Reshaping a nanobody against a Flavobacteriaceae macro domain

The target is a macro domain-containing protein from Flavobacteriaceae: MFKQTVASQNETLKKENMLPRGSALITTSGKLAKSGIYAIINAATGSMTKSGSLFEPTKDSLTQSIINSFKLLDANSYNKIAVPYICGGIFKTRMGVTNEQLAKLIIDVCFKANPDASKFVLVMIDYHIYKIFETILIKDYPKIDTKAILKQGSVTDFNIHKCNTIMNASNMEVLFGDGLAGAIGSATGDKVTINNQALAEIKTFWK

The starting binder is a nanobody: EVQLVESGGGLVQAGGSLRLSCVASGITFSKHFMAWYRQPPGNERDWVATIFKRLTDYADSVKGRFTVSRDNAKNTLYLQMNSLEPEDTATYYCWDYNNKIWGQGTLVTVSS

Backbone model:
Amino acid sequence: MFKQTVASQNETLKKENMLPRGSALITTSGKLAKSGIYAIINAATGSMTKSGSLFEPTKDSLTQSIINSFKLLDANSYNKIAVPYICGGIFKTRMGVTNEQLAKLIIDVCFKANPDASKFVLVMIDYHIYKIFETILIKDYPKIDTKAILKQGSVTDFNIHKCNTIMNASNMEVLFGDGLAGAIGSATGDKVTINNQALAEIKTFWK
Amino acid sequence: EVQLVESGGGLVQAGGSLRLSCVASGITFSKHFMAWYRQPPGNERDWVATIFKRLTDYADSVKGRFTVSRDNAKNTLYLQMNSLEPEDTATYYCWDYNNKIWGQGTLVTVSS
């Protein structure tokens, strides 16, 4: 079995039109712009279809994808990002983590990226997951107003979170799949246009 | 201190073309989400198009006929409107999503 160099690994990803694990990529939001959500930041934690060290979602790739998502947040004083329960589906299983472990990781990385929580709102559609996030926030971040930064509802509903940007649980191809990503894609009203934007940005990344 | 000023509106015959401009001051255009909206007489303001860097989105009613673009050197946002129809008659506004500021609007009238 051959071990690939970093250059060879990058050529593989470039040929497949894939971002490296832990990347993030911004697109427009389609019809979500009408309500005030004008951007999607796609956190590319791993591959849905490929396995192996280049493609597996890990705690580190999730951490880096969240950090890179905050770096991409095109901030004026009014830019905020709504962060859903990313990687809560098949990627959680492949990472071998519990809901509590994943929730703590997401919370801790968001606060590392933005310690005063001025730029993010955590948005959980599932009430059980919401309560896990609530418990961790009260315990680990007691000086933060939990109700101000934790909401129950959909990231596609601007009125829930008032954020102009949403984070998407994406893959290395930045294609809308099922679950959370599929719901976001449907709410844009034009998955094809946004997928084509993502492809163009991936190609720019490799230049 | 951010200002957006639209221009280029006017009377045009159906099937014609028009290019609107939105000149901005006090911002770095290349990093903002910008949009065009329009308000037909007696109706609500409707979203037309969004641009961020080279990424664009369009309302279904204008896809294929309208093109949003920008010129960073001139600090100007454009809306190229082709194959105009009477239903395109409206006041057109540019919008800066990042600063939440509207321009004053420019009236487009499409005659049959």

The binder's CDR1 and CDR2 loops meet a strand carrying target Ile26 and Thr28, CDR2 reaches a helix at target Gln197, and CDR3 rests on target Tyr38. Numbering is sequential along each chain, with no antibody scheme. All structures and effects here come from prediction, so real binding may differ. Each mutant is compared with the reference, the best binder so far.

Q: Could serine in place of His32, tyrosine for Phe52, asparagine for Tyr97 and serine for Asn98 tighten the binder's hold?

A: No, the predicted hold is looser, and the pose is uncertain. Phe52 lay against target Ile26 and Tyr97 against target Tyr38, so polar replacements may suit these nonpolar contacts poorly.

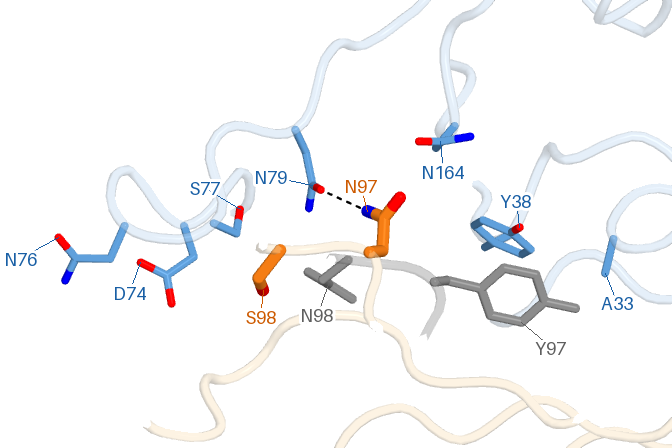
Ser98 and Asn97 near target Tyr38 and Asn79, with old side chains gray, new ones orange and the target blue. Here and below, any dashes link polar atoms that lie close in one sampled model; some don't hold up in repeat predictions, and the text doesn't count them.

Q: Do leucine in place of Phe33, valine for Leu55, proline for Thr56 and leucine for Asp57 strengthen binding?

A: No, predicted binding weakens, with no reliable pose. Phe33 covered target Ile26, Thr28, Tyr38 and Ala39, while Asp57 hydrogen-bonded to target Thr28 and Gly30. Disturbing either could be costly.

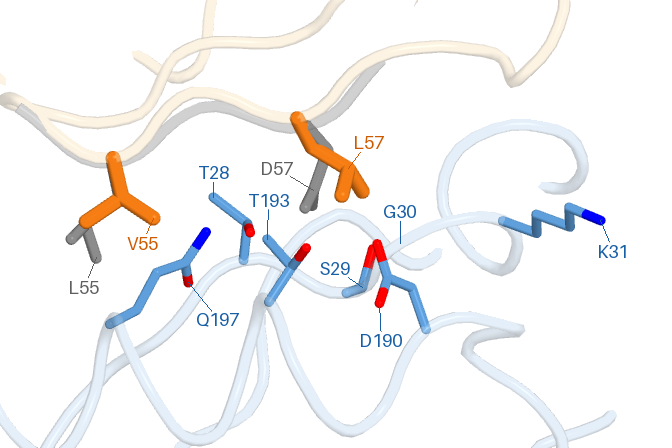
Leu57 and Val55, overlaid on the earlier pose, near target Thr28 and Gln197.

Q: Gain, loss or no change from serine in place of Thr56, in CDR2?

A: A predicted gain, and this mutant becomes the reference. Both residues make a backbone hydrogen bond to target Gln197, so the contacts don't explain why dropping a methyl group helps.

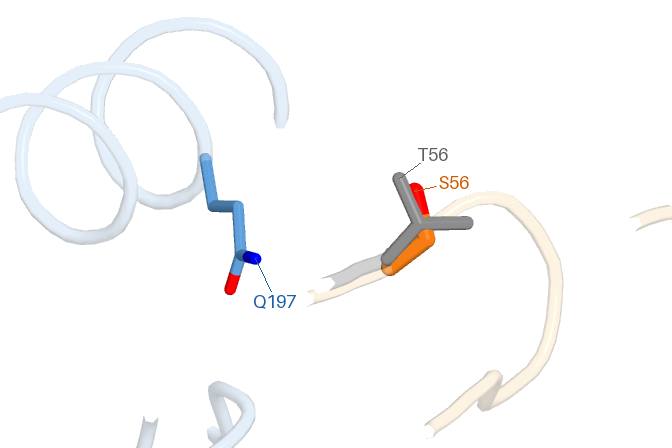
Ser56 beside target Gln197.

Q: Could histidine in place of Phe33, proline for Arg54, tryptophan for Asp57 and serine for Asn99 give a tighter hold?

A: No, the modelled hold is much looser, and the binder cannot be placed reliably. Proline cannot keep Arg54's salt bridge to target Glu201 or its hydrogen bond to target Thr204, one of several possible costs.

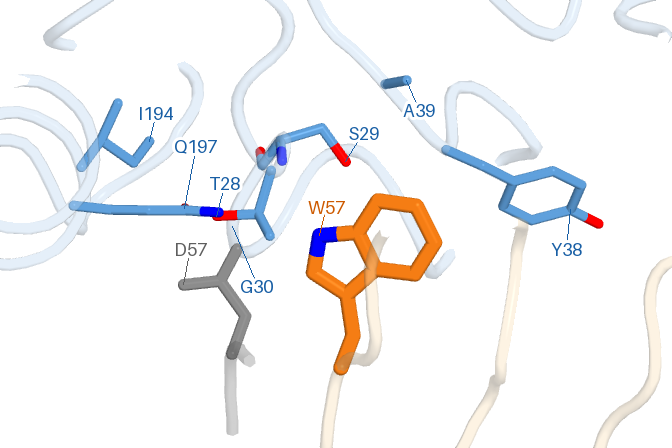
Trp57 with target Thr28, Gly30 and Ile194.

Q: Do proline in place of Leu55 and threonine for Asp57 strengthen binding?

A: No, expected binding is far weaker, and the pose is unresolved. Leu55 lay against target Gln197 and Glu201. Proline may distort CDR2, though losing Asp57's hydrogen bonds to target residues 28 to 30 could also matter.

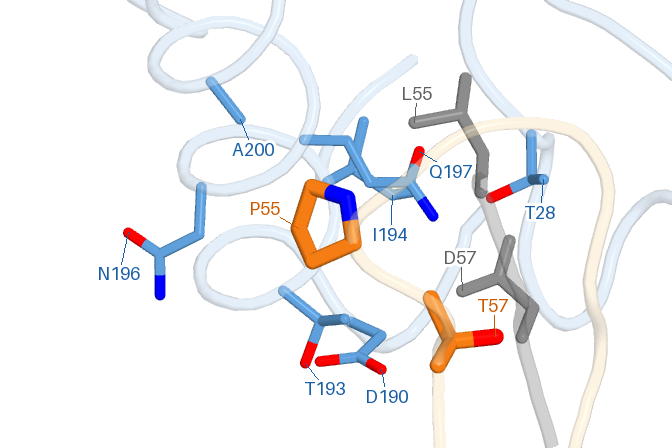
Thr57 and Pro55 near target Thr28 and Gln197.

Q: Gain, loss or no change from leucine in place of Phe52 and isoleucine for Tyr97?

A: A computed gain, and both mutations are kept. Leu52 extends its reach from target Ile26 to Thr28 and Ala39. Ile97 holds on to target Tyr38 and adds Asn164. Binder Tyr37 and Thr50 now engage that tyrosine too, while binder Phe33 leaves it. Smaller aliphatic side chains may let the surfaces nest better.

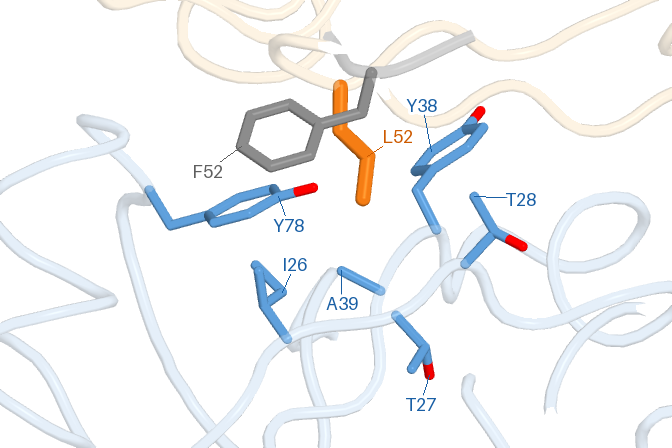
Leu52 among target Ile26, Thr28 and Ala39.

Q: Could phenylalanine in place of Ala35, in CDR1, and valine for Ile97 tighten the hold?

A: No, the predicted hold is much looser. Phe35 presses on target Tyr38, which alanine only grazed, but binder Tyr37 and Thr50 lose their contacts with it. Val97 also falls short of target Asn164. The added ring may crowd the area.

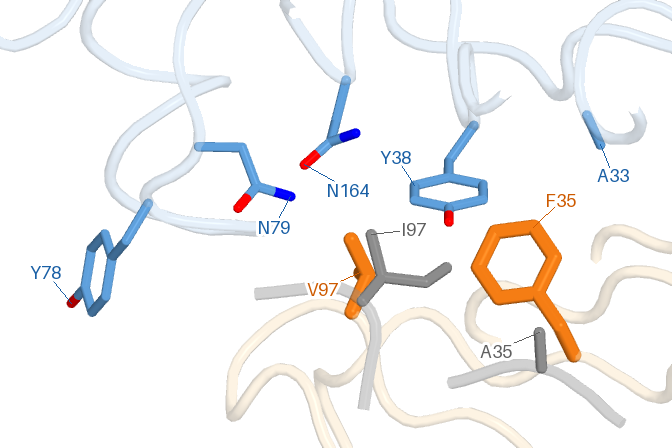
Val97 and Phe35 around target Tyr38.

Q: Do isoleucine in place of Arg54 and tyrosine for Leu55 strengthen binding?

A: No, modelled binding gets far weaker. Tyr55 hydrogen-bonds to target Glu201, apparently a poor substitute for Arg54's salt bridge. Position 55 also loses target Thr27, and binder Ser56 loses its bond to target Gln197.

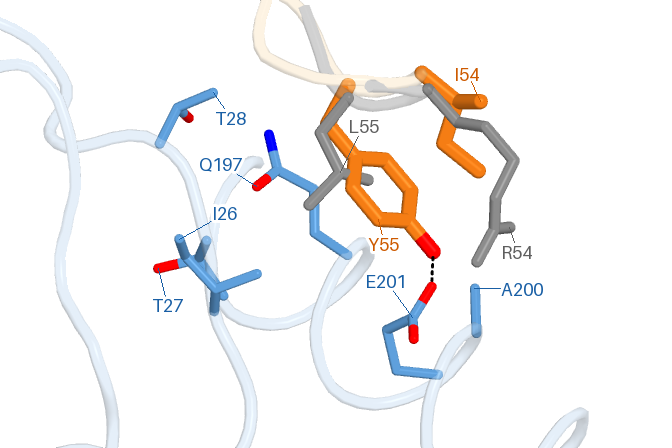
Tyr55 and Ile54 near target Gln197 and Glu201.

Q: Gain, loss or no change from isoleucine in place of Phe29, arginine for Lys53, threonine for Ser56 and tyrosine for Ile97?

A: A large predicted loss, without a dependable pose. Phe29 and Lys53 had little or no target contact. The other two mutations undo earlier favored changes, making them plausible suspects.

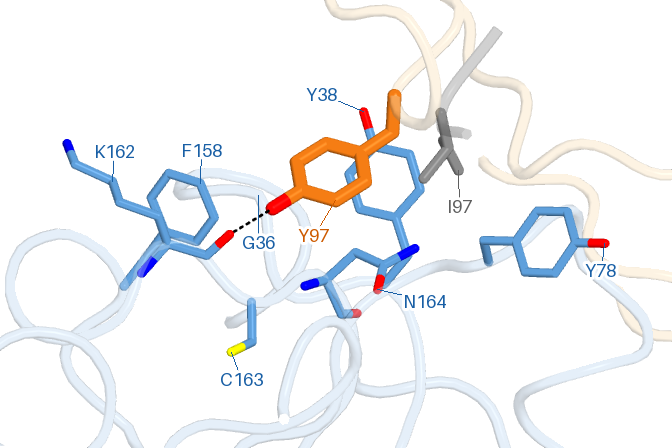
Tyr97 near target Tyr38 and Asn164.

Q: Could aspartate in place of Ser56 and phenylalanine for Ile97 give a tighter hold?

A: No, a much looser one is expected. Both keep their predecessors' contacts, but binder Phe33 slips off target Ile26, binder Thr50 off target Tyr38, and binder Leu52 off target Thr28. The ring may displace its neighbors, or the aspartate may be unwelcome near an acidic helix.

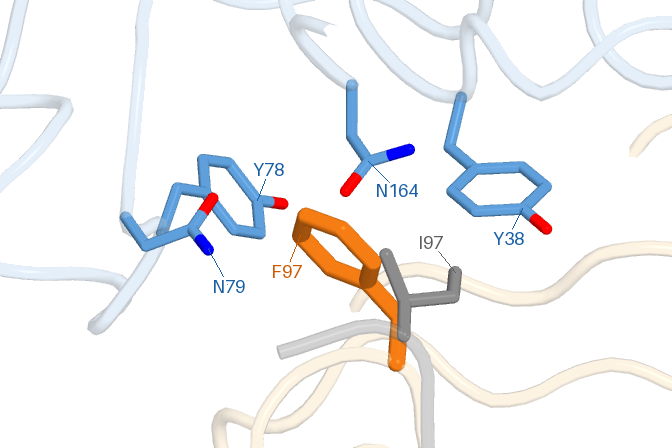
Phe97 between target Tyr38 and Asn164.

Q: Does lysine in place of Leu55 strengthen binding?

A: No, predicted binding weakens. Lysine gives up target Thr27, hydrogen-bonds to the backbone of target Ile26 and pairs with target Glu201, which binder Arg54 releases. The salt bridge merely changes hands, probably too little return for replacing a hydrophobic residue with a charged one.

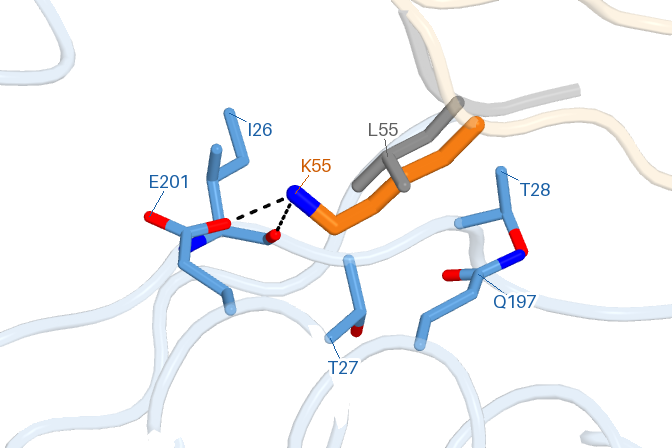
Lys55 with target Ile26, Gln197 and Glu201.

Q: Gain, loss or no change from leucine in place of Phe33 and tyrosine for Ile97?

A: A large computed loss, with no trustworthy pose. Phe33 touched target Ile26 and Asn76, and Ile97 touched target Tyr38 and Asn164. Shrinking one while enlarging the other may spoil the fit.

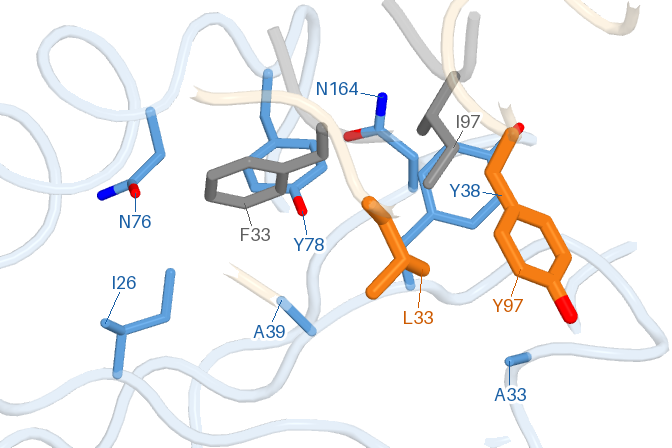
Tyr97 and Leu33 near target Ile26 and Tyr38.

Q: Could isoleucine in place of Leu55, valine for Ser56, serine for Asn98 and phenylalanine for Asn99 tighten the hold?

A: Yes, the modelled hold is tighter, and all four carry forward. Ser98 trades bonds to target Asn76 and Ser77 for a backbone pairing with Tyr78 and a hydrogen bond to Asn79. Phe99 covers target Asn76 and Ser77, where asparagine had no steady contact. Ile55 shifts from target Thr27 to Ile26 and Glu201, while Val56 loses the bond to target Gln197. CDR3's broader grip may explain the gain, though no mutation is isolated.

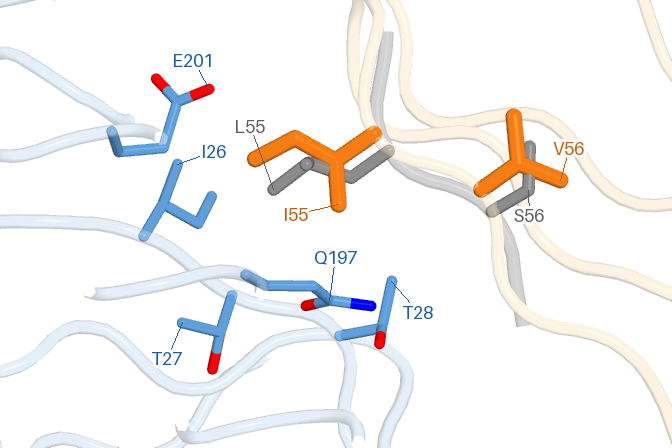
Ile55 and Val56 near target Ile26 and Gln197.

Q: Do leucine in place of Ile55 and tyrosine for Asp57 strengthen binding?

A: Yes, predicted binding strengthens, giving a new reference. Asp57 sat near target Asp190, a like charge. Tyr57 hydrogen-bonds to it instead and spreads over target Thr28, Gly30, Thr193 and Ile194, plausibly replacing repulsion with packing. Leu55 regains target Thr27, and binder Val56 bonds to target Gln197, so credit may be shared.

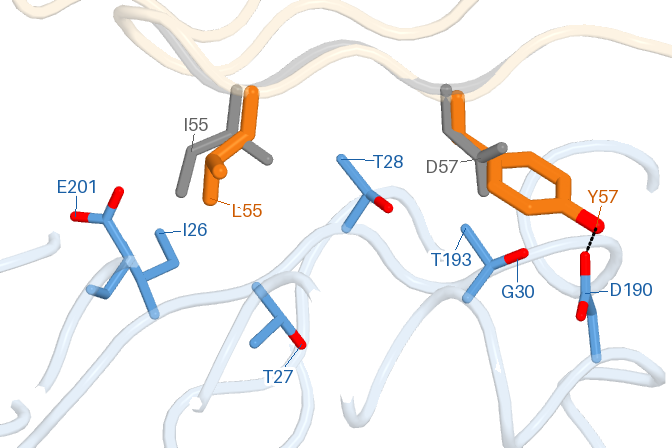
Tyr57 and Leu55 with target Thr27, Asp190 and Thr193.

Q: Gain, loss or no change from serine in place of Tyr57 and tyrosine for Ile97?

A: A large expected loss. Ser57 offers only a hydrogen bond to target Thr28, abandoning the ring's broad footprint. Tyr97 misses target Asn164, and binder Tyr37 and Thr50 let go of target Tyr38. Both mutations probably contribute.

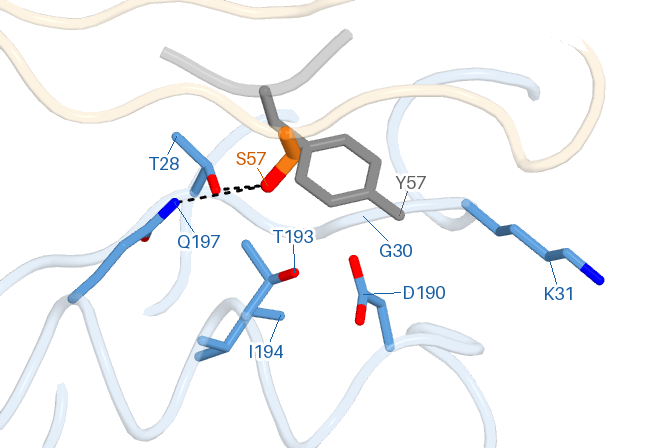
Ser57 near target Thr28, Asp190 and Ile194.

Q: Could glycine in place of Phe33 and isoleucine for Leu55 give a tighter hold?

A: No, the predicted hold is far looser. Glycine vacates the space against target Ile26, Ala39 and Asn79, and binder Ser98 loses its bonds to target Tyr78 and Asn79. Ile55 leaves target Gln197 and Glu201. An earlier reference tolerated isoleucine here, so the missing ring seems the likelier cause.

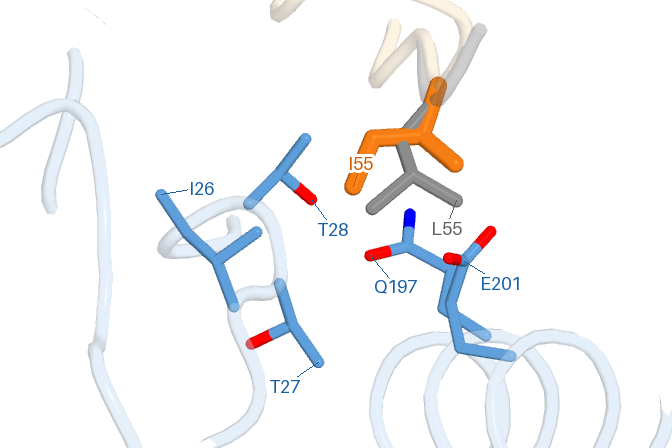
Ile55 near target Thr27, Thr28 and Gln197.

Q: Do histidine in place of Phe33, phenylalanine for Leu52, alanine for Arg54 and proline for Leu55 strengthen binding?

A: No, computed binding is far weaker, and the pose is uncertain. The mutations disturb the hydrophobic pair on target Ile26, remove the charge facing target Glu201 and constrain CDR2 all at once.

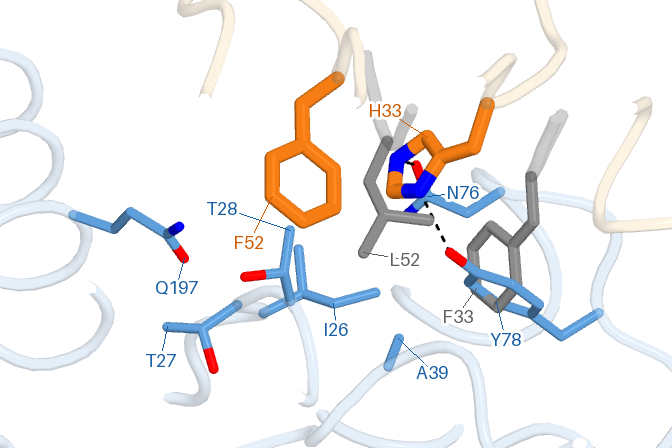
His33 and Phe52 near target Ile26 and Ala39.

The best design is the mutant that introduced Tyr57, predicted to bind far better than the start, with a confidently modelled interface: EVQLVESGGGLVQAGGSLRLSCVASGITFSKHFMAWYRQPPGNERDWVATILKRLVYYADSVKGRFTVSRDNAKNTLYLQMNSLEPEDTATYYCWDISFKIWGQGTLVTVSS

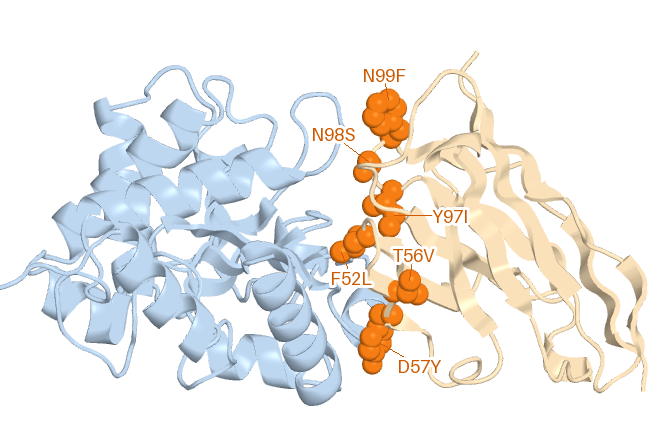
The final complex, target pale blue and binder pale orange, with side chains that differ from the start as orange spheres.

So what does this target want? The predictions favor hydrophobic cover from binder Phe33 and Leu52 over target Ile26 and Ala39, and a medium aliphatic residue, Ile97, against target Tyr38, with room for binder Tyr37 and Thr50. Along the helix, they favor Arg54's positive charge facing target Glu201, Leu55 on target Gln197, a small uncharged residue at 56, and Tyr57 reaching target Asp190 and Ile194. Binder Ser98 and Phe99 extend the interface onto target residues 76 to 79.

They disfavor lysine at 55, proline in CDR2, replacing Phe33 and adding rings near target Tyr38. Only the first was tested alone, so the others remain inferences from combined mutations.